Researcher: The target is a peptidase S24/S26A/S26B/S26C domain-containing protein from Bacteroidaceae, possibly just one domain of it: MKTNLLAFKVTGDSMDDGTRSSFEPGDKLIVQPFSIGDFRNSIGNDLNSFWVIEMKKGVLVRQIVEYANDTIKCHPLNSSEQYTDTFIEIENIVKMYRVMQLQRKPIRYGE

The starting binder is a nanobody: EVQLVESGGGVVQPGGSLRLSCAASGFTFSSYVMYWYRQAAGIERELIAAINSSGSTWYVDSVKGRFTISRDNSENTMYLQMNSLRAEDTGLYYCARDDGDWRHNAGYEGSQRSWGQGTLVTVSS

Computed backbone of the complex, before any changes:
Amino acid sequence: MKTNLLAFKVTGDSMDDGTRSSFEPGDKLIVQPFSIGDFRNSIGNDLNSFWVIEMKKGVLVRQIVEYANDTIKCHPLNSSEQYTDTFIEIENIVKMYRVMQLQRKPIRYGE
Amino acid sequence: EVQLVESGGGVVQPGGSLRLSCAASGFTFSSYVMYWYRQAAGIERELIAAINSSGSTWYVDSVKGRFTISRDNSENTMYLQMNSLRAEDTGLYYCARDDGDWRHNAGYEGSQRSWGQGTLVTVSS
Repeated sequence: MKTNLLAFKVTGDSMDDGTRSSFEPGDKLIVQPFSIGDFRNSIGNDLNSFWVIEMKKGVLVRQIVEYANDTIKCHPLNSSEQYTDTFIEIENIVKMYRVMQLQRKPIRYGE
Repeated sequence: EVQLVESGGGVVQPGGSLRLSCAASGFTFSSYVMYWYRQAAGIERELIAAINSSGSTWYVDSVKGRFTISRDNSENTMYLQMNSLRAEDTGLYYCARDDGDWRHNAGYEGSQRSWGQGTLVTVSS
């Protein structure tokens, strides 16, 4: 069985804290998909990791900082007031993808 | 349309109590995580409590043990019982719904964060 890592393109700034280690629009995230069952079994031992969260209404990129009562506390790295911590009930999640790597384009001169 | 209306704010002495209400309409209230925020003058808005659809609660440390969030899904209403109030609790209190306002790259079309107008709590002697 081959590893099924996927690439996700960052399209928003909710995880952009102004440092090079945060996620900027245009970055690629290399992600490992998790079933909801696998996620429930692992997240309690993997707090503060970064995830792409697929929901029916859209897709988020967040740090998961707390898990209790089948609910995750999701933290955006961008500290602007439009982004706040949110609590997501796992029953509302379609799919989880753990961020494994950040890939960013090299600087291009004259392009 | 989502509507959230806070009420119950007022002036109270230190050590006193107030009960805030958030009347919700325009969505299936029982299916959403609901939040209380507060904002003191000149300070960023602070998330202080959350309650999920099954009634599980979370609190910021500064209010833990003094404030109690609750919901009545049959009345589409969320509450914040505030006891042992302190001067630093003074501020504008907002309720909010868990929705797409935390989507990164959220366009400026469509829903913004679903907020009420706020209700003012003043704790002064």

Where do they meet?

Modeller: The binder's CDR1 and CDR2 loops lie against the target's strand residues E66, T71, T86, F87 and E89, along with N69 in a loop. CDR3 reaches target M55, K57 and L60, while framework residue Y37 meets target T84. Numbering is sequential along each chain, with no antibody scheme applied. Every structure and binding outcome here comes from computation, not measurement.

Researcher: What happens in the binder's CDR3 with N to S at position 105 and R to Y at position 113?

Modeller: That variant is predicted to bind far worse than the start, which remains the incumbent. Binder N105 only grazes target Y83, as R113 does target T84. Such light contacts do not explain the drop, and the variant has no reliable pose from which to read new ones.

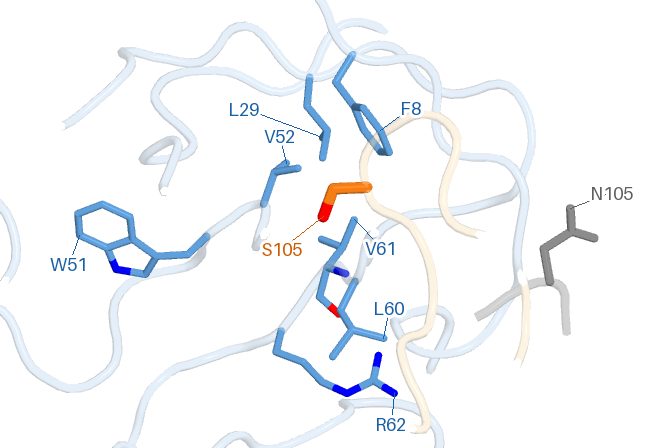
N to S at position 105 is shown with target L60, V61 and R62, the old side chain in gray, the new in orange and target residues in blue. The close-ups each come from a single predicted structure, whose polar contacts are dashed; only those that persist from model to model count as bonds in the text.

Researcher: And R to E at position 113, alone?

Modeller: It is predicted to impair binding severely. R113 merely brushes target T84, and the glutamate's contacts are uncertain. The substitution reverses a charge near the target's acidic E81 and D85, so repulsion is a plausible cause.

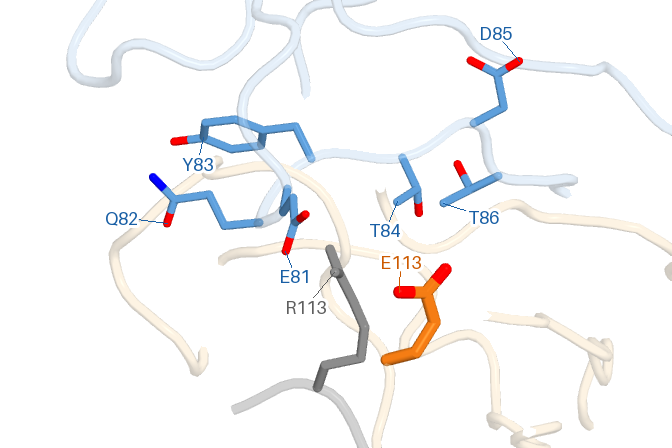
R to E at position 113 appears with the target stretch from E81 to T86.

Researcher: In CDR2, what about N to D at position 52 with S to N at position 56?

Modeller: The pair is predicted to bind much worse. Binder N52 hydrogen-bonds to target T71 and rests against E89, while S56 lies against target N69. The variant cannot be placed with confidence. Aspartate would put a negative charge beside E89, though the larger residue at 56 may also contribute.

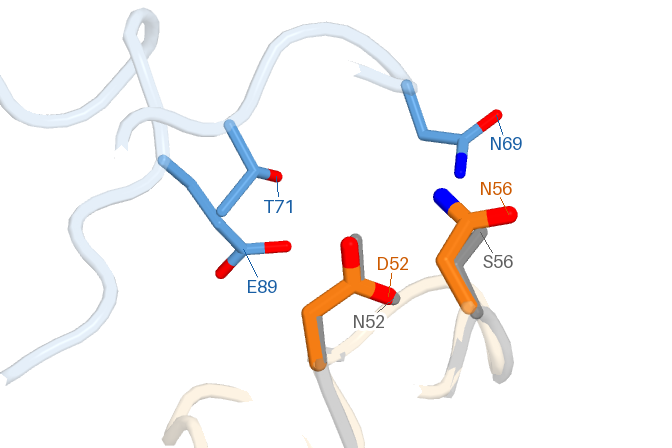
N to D at position 52 and S to N at position 56 are drawn with target N69, T71 and E89.

Researcher: How does W to R at position 58 fare with R to G at position 103?

Modeller: Together they are predicted to impair binding greatly. W58 in CDR2 hydrogen-bonds to target E66 and packs against T71 and F87, whereas R103 in CDR3 hardly reaches target K57. No dependable pose emerges. Arginine could in principle pair with E66, but it lacks the broad aromatic ring that probably suits F87.

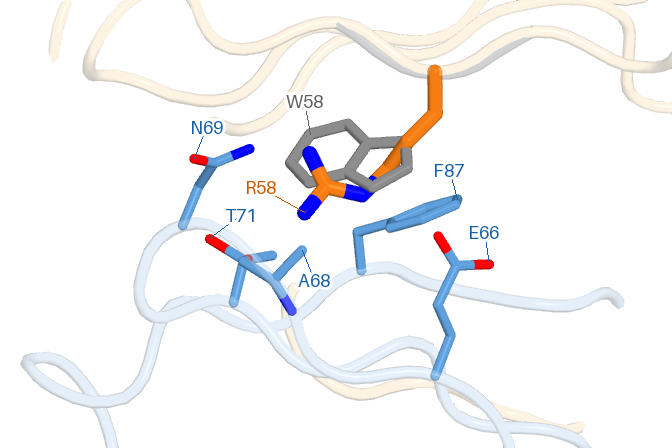
W to R at position 58 is seen with target E66, T71 and F87.

Researcher: Take N to Y at position 52 and R to Y at position 103.

Modeller: This variant is predicted to bind far worse, and its placement is unresolved. A tyrosine ring may be too large for the space N52 occupies by target T71 and E89. Any effect of altering R103's faint contact with target K57 cannot be separated out.

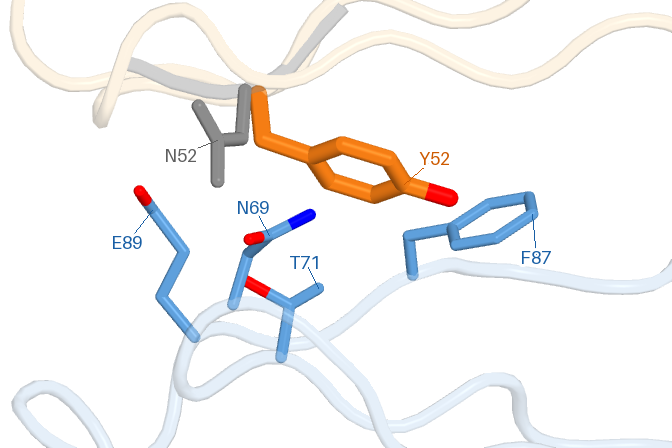
N to Y at position 52 is shown with target T71, F87 and E89.

Researcher: What about N to S at position 52 and W to F at position 58?

Modeller: They are predicted to impair binding sharply, leaving no trustworthy pose. Serine stays polar but may be too short to reach target T71. Phenylalanine stays aromatic but lacks the ring NH that tryptophan can donate to target E66. Even conservative substitutions can remove the atoms a hydrogen bond needs.

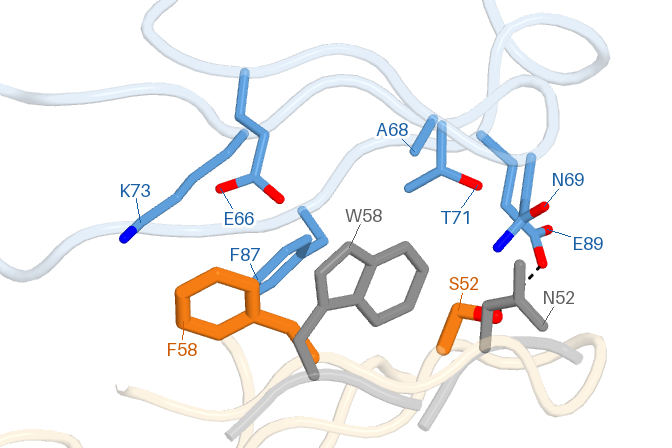
W to F at position 58 and N to S at position 52 appear with target E66, T71, F87 and E89.

Researcher: Suppose N to Y at position 52 comes with R to D at position 103.

Modeller: It too is predicted to bind much worse, with no clear placement. Aspartate might complement target K57, which R103 skims, yet brings no evident rescue. Both variants with Y52 fare poorly, which suggests, without proving, that disturbing the contacts with target T71 and E89 is costly.

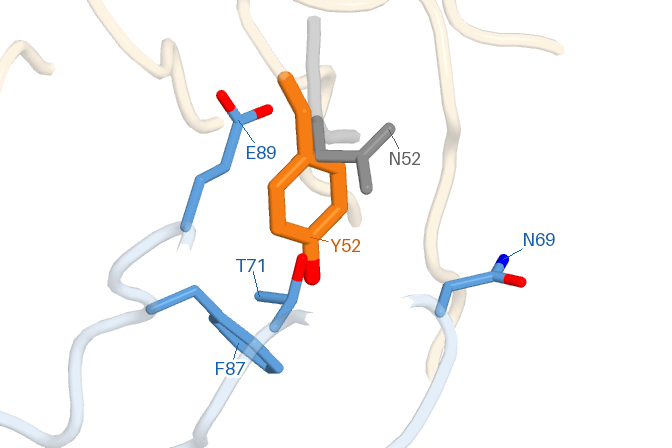
N to Y at position 52 is drawn with target N69, T71, F87 and E89.

Researcher: And V to Y at position 33 with H to P at position 104?

Modeller: The combination is predicted to impair binding heavily. V33 in CDR1 nestles against target F87 and E89, while H104 in CDR3 has no lasting target contact. The new contacts are unknown, but tyrosine could crowd that patch, and proline could distort CDR3.

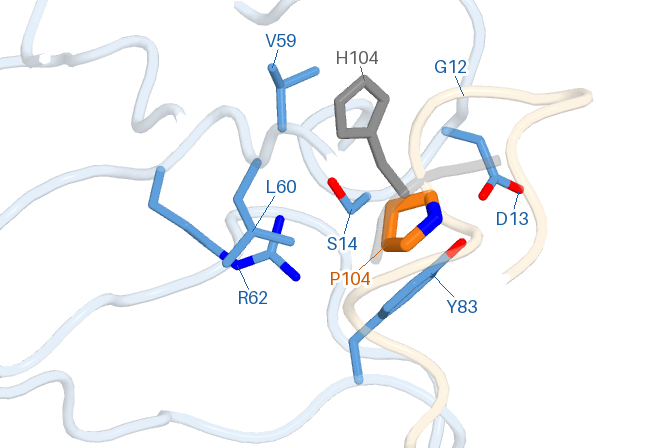
H to P at position 104 is shown with target G12, L60, R62 and Y83.

Researcher: What comes of S to K at position 53 and S to R at position 54?

Modeller: That CDR2 variant is predicted to bind far worse and has no settled pose. S53 hydrogen-bonds to target E89 through both backbone and side chain, and S54 lightly touches the same glutamate. Positive charges look attractive beside an acid, but long side chains may spoil the close geometry that serine allows.

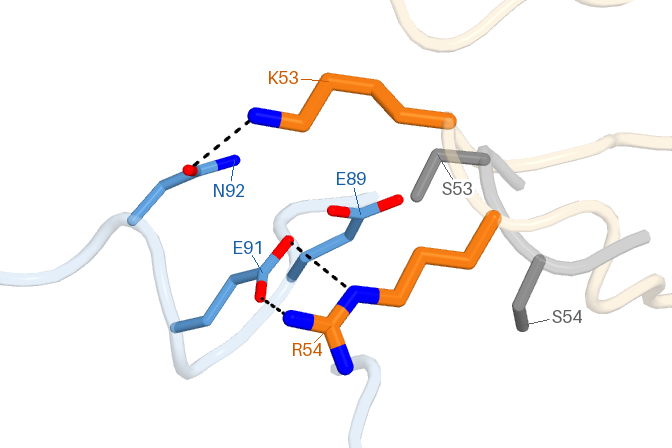
S to K at position 53 and S to R at position 54 appear with target E89, E91 and N92.

Researcher: How about W to Y at position 102 with R to H at position 113?

Modeller: This variant is predicted to bind better and becomes the incumbent. In CDR3, W102 lies against target M55, K57 and L60. Y102 packs against G58 and L60, and its backbone hydrogen-bonds to that of K57. H113 rests on target T84, which arginine only grazed. The smaller side chains may let the loop settle closer, though neither can take the credit alone.

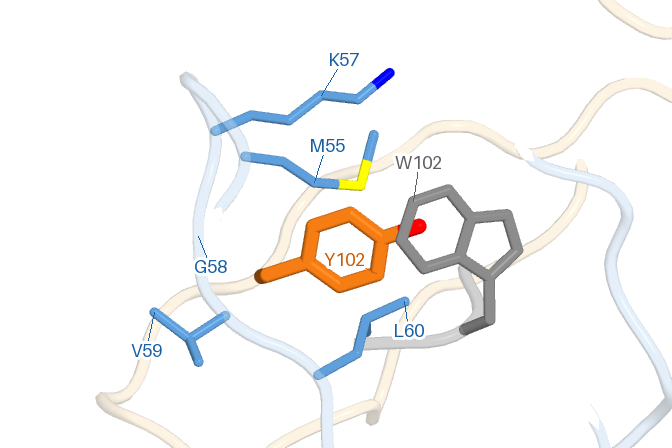
W to Y at position 102 is seen with target M55, K57, G58 and L60.

Researcher: With those carried forward, what do N to L at position 52 and S to K at position 53 do?

Modeller: They are predicted to impair binding severely, and the pose becomes uncertain. Leucine is close to asparagine in size but cannot reproduce its side-chain hydrogen bond to target T71. Lysine removes the hydroxyl that meets target E89. Losing this polar fit is a likely cause.

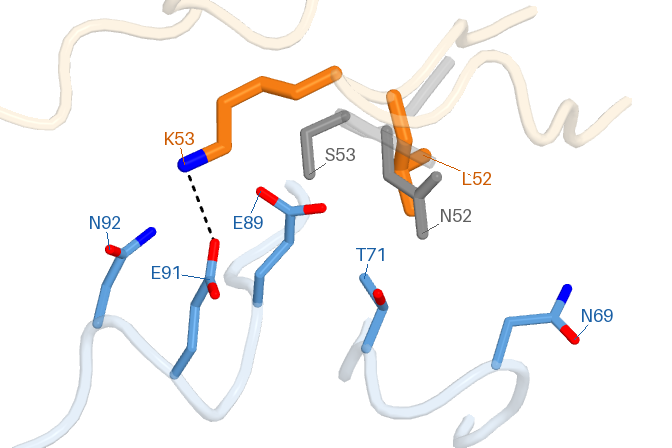
N to L at position 52 and S to K at position 53 are drawn with target T71 and E89.

Researcher: And N to K at position 52 with G to W at position 100?

Modeller: Compared with the incumbent, it is predicted to bind far worse, with no reliable pose. Lysine might attract target E89 but is probably too long to mimic N52 at T71. Tryptophan also adds considerable bulk to CDR3, where G100 just brushes target K57.

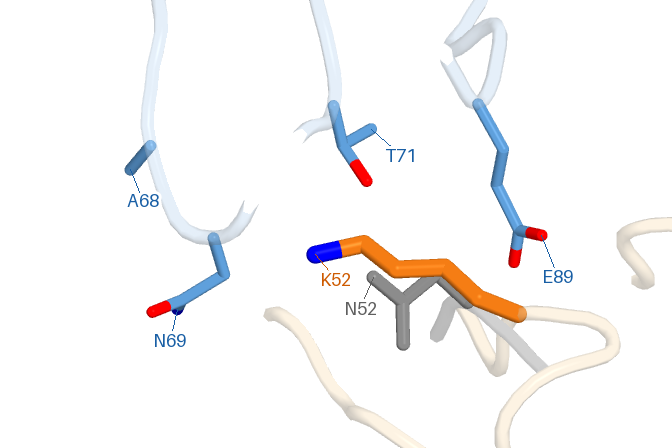
N to K at position 52 appears with target N69, T71 and E89.

Researcher: What about T to P at position 57 by itself?

Modeller: It is predicted to improve binding and joins the incumbent. Neither residue makes steady contact with the target, but neighbouring W58 shifts its packing from target T71 to K73. Proline restricts the backbone, so it may help indirectly by shaping how CDR2 presents that tryptophan.

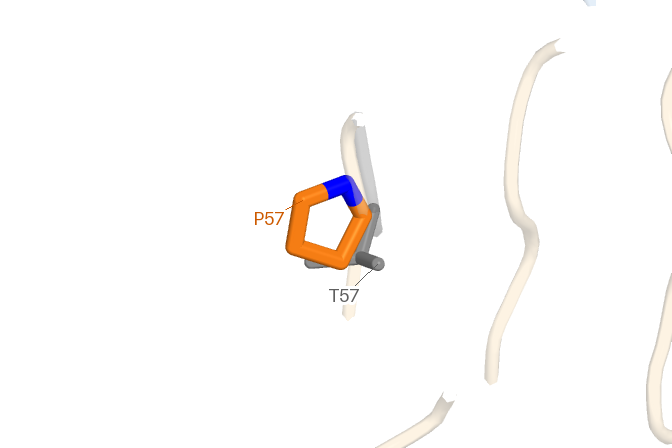
T to P at position 57 is shown, with no target residue near enough to draw.

Researcher: On that background, how does W to R at position 58 fare with H to L at position 104?

Modeller: The variant is predicted to bind much worse and cannot be placed reliably. It gives up the tryptophan that hydrogen-bonds to target E66 and lies against K73 and F87, and arginine might be repelled by K73. H104 scarcely touches target T11, making position 58 the likelier cause.

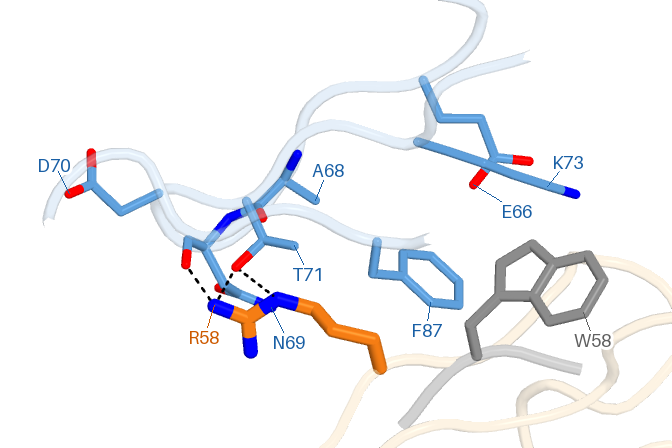
W to R at position 58 is drawn with target E66, K73 and F87.

Researcher: Consider D to Q at position 98 and H to T at position 113.

Modeller: These CDR3 substitutions are predicted to impair binding greatly. D98 only skims target T86, whereas Q98 packs against it and hydrogen-bonds to T84. Binder R103 and A106 gain backbone hydrogen bonds to target V59 and T11 respectively, and A106 meets target F8. However, T113 loses histidine's packing against T84, and the hydrogen bonds from binder Y37 to T84 and Y102 to target K57 disappear. The loop seems to rearrange, and the contacts alone do not explain so large a drop.

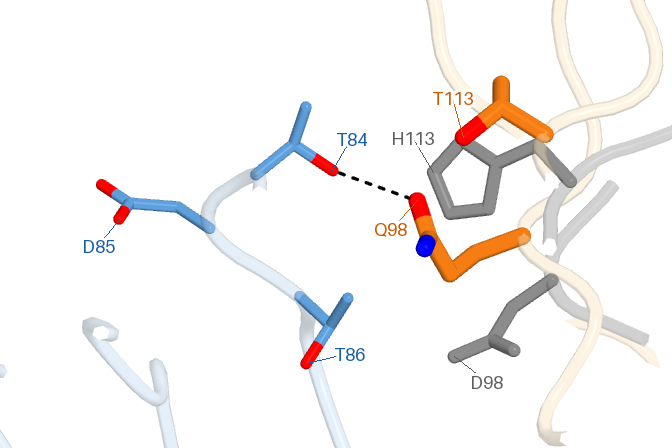
D to Q at position 98 and H to T at position 113 appear with target T84, D85 and T86.

Researcher: And A to G at position 106 with H to K at position 113?

Modeller: That variant is predicted to bind better, so both substitutions are kept. Where H113 rested on target T84, K113 hydrogen-bonds to it and to the backbone of D85. Binder S111 gains hydrogen bonds to target R62 and T84, while Y37 lets go of T84 and Y35 of target T86. Position 106 has no steady contact before or after. Glycine may let CDR3 bend while lysine reaches the target loop, but their effects are not separated.

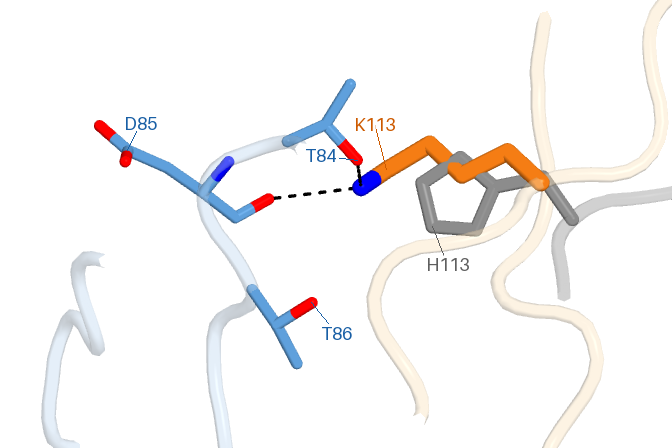
H to K at position 113 is shown with target T84, D85 and T86.

Researcher: Which design is best overall?

Modeller: The incumbent, which is predicted to bind far better than the start and has a confidently modelled interface. It carries T to P at position 57, W to Y at position 102, A to G at position 106 and R to K at position 113: EVQLVESGGGVVQPGGSLRLSCAASGFTFSSYVMYWYRQAAGIERELIAAINSSGSPWYVDSVKGRFTISRDNSENTMYLQMNSLRAEDTGLYYCARDDGDYRHNGGYEGSQKSWGQGTLVTVSS

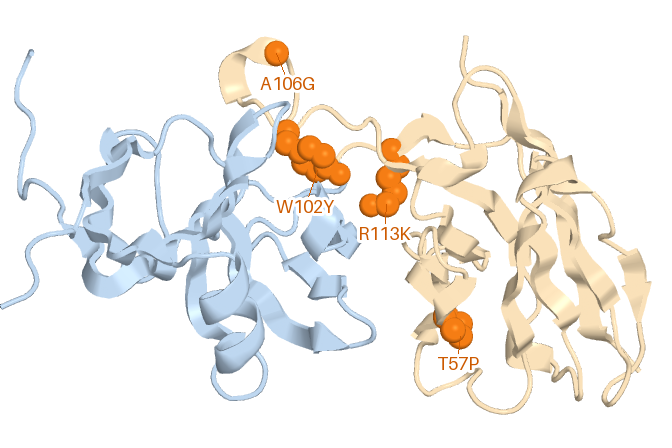
The whole final complex shows the target in pale blue, the binder in pale orange and side chains that differ from the start as orange spheres.

Researcher: So what does this target want from a binder?

Modeller: The predictions favor surrounding target F87 with compact V33 and A50 and aromatic Y35 and W58, with W58 also hydrogen-bonding to target E66 and preceded by proline. They favor short polar side chains at target T71 and E89, supplied by N52 and S53. In CDR3, they favor Y102 against target M55, G58 and L60, flexible G106, and the hydrogen-bond donors S111 and K113 around target T84.

They disfavor glutamate at binder position 113. Replacing N52 or W58, or enlarging V33 or S53, also looks costly, although that evidence comes entirely from paired substitutions.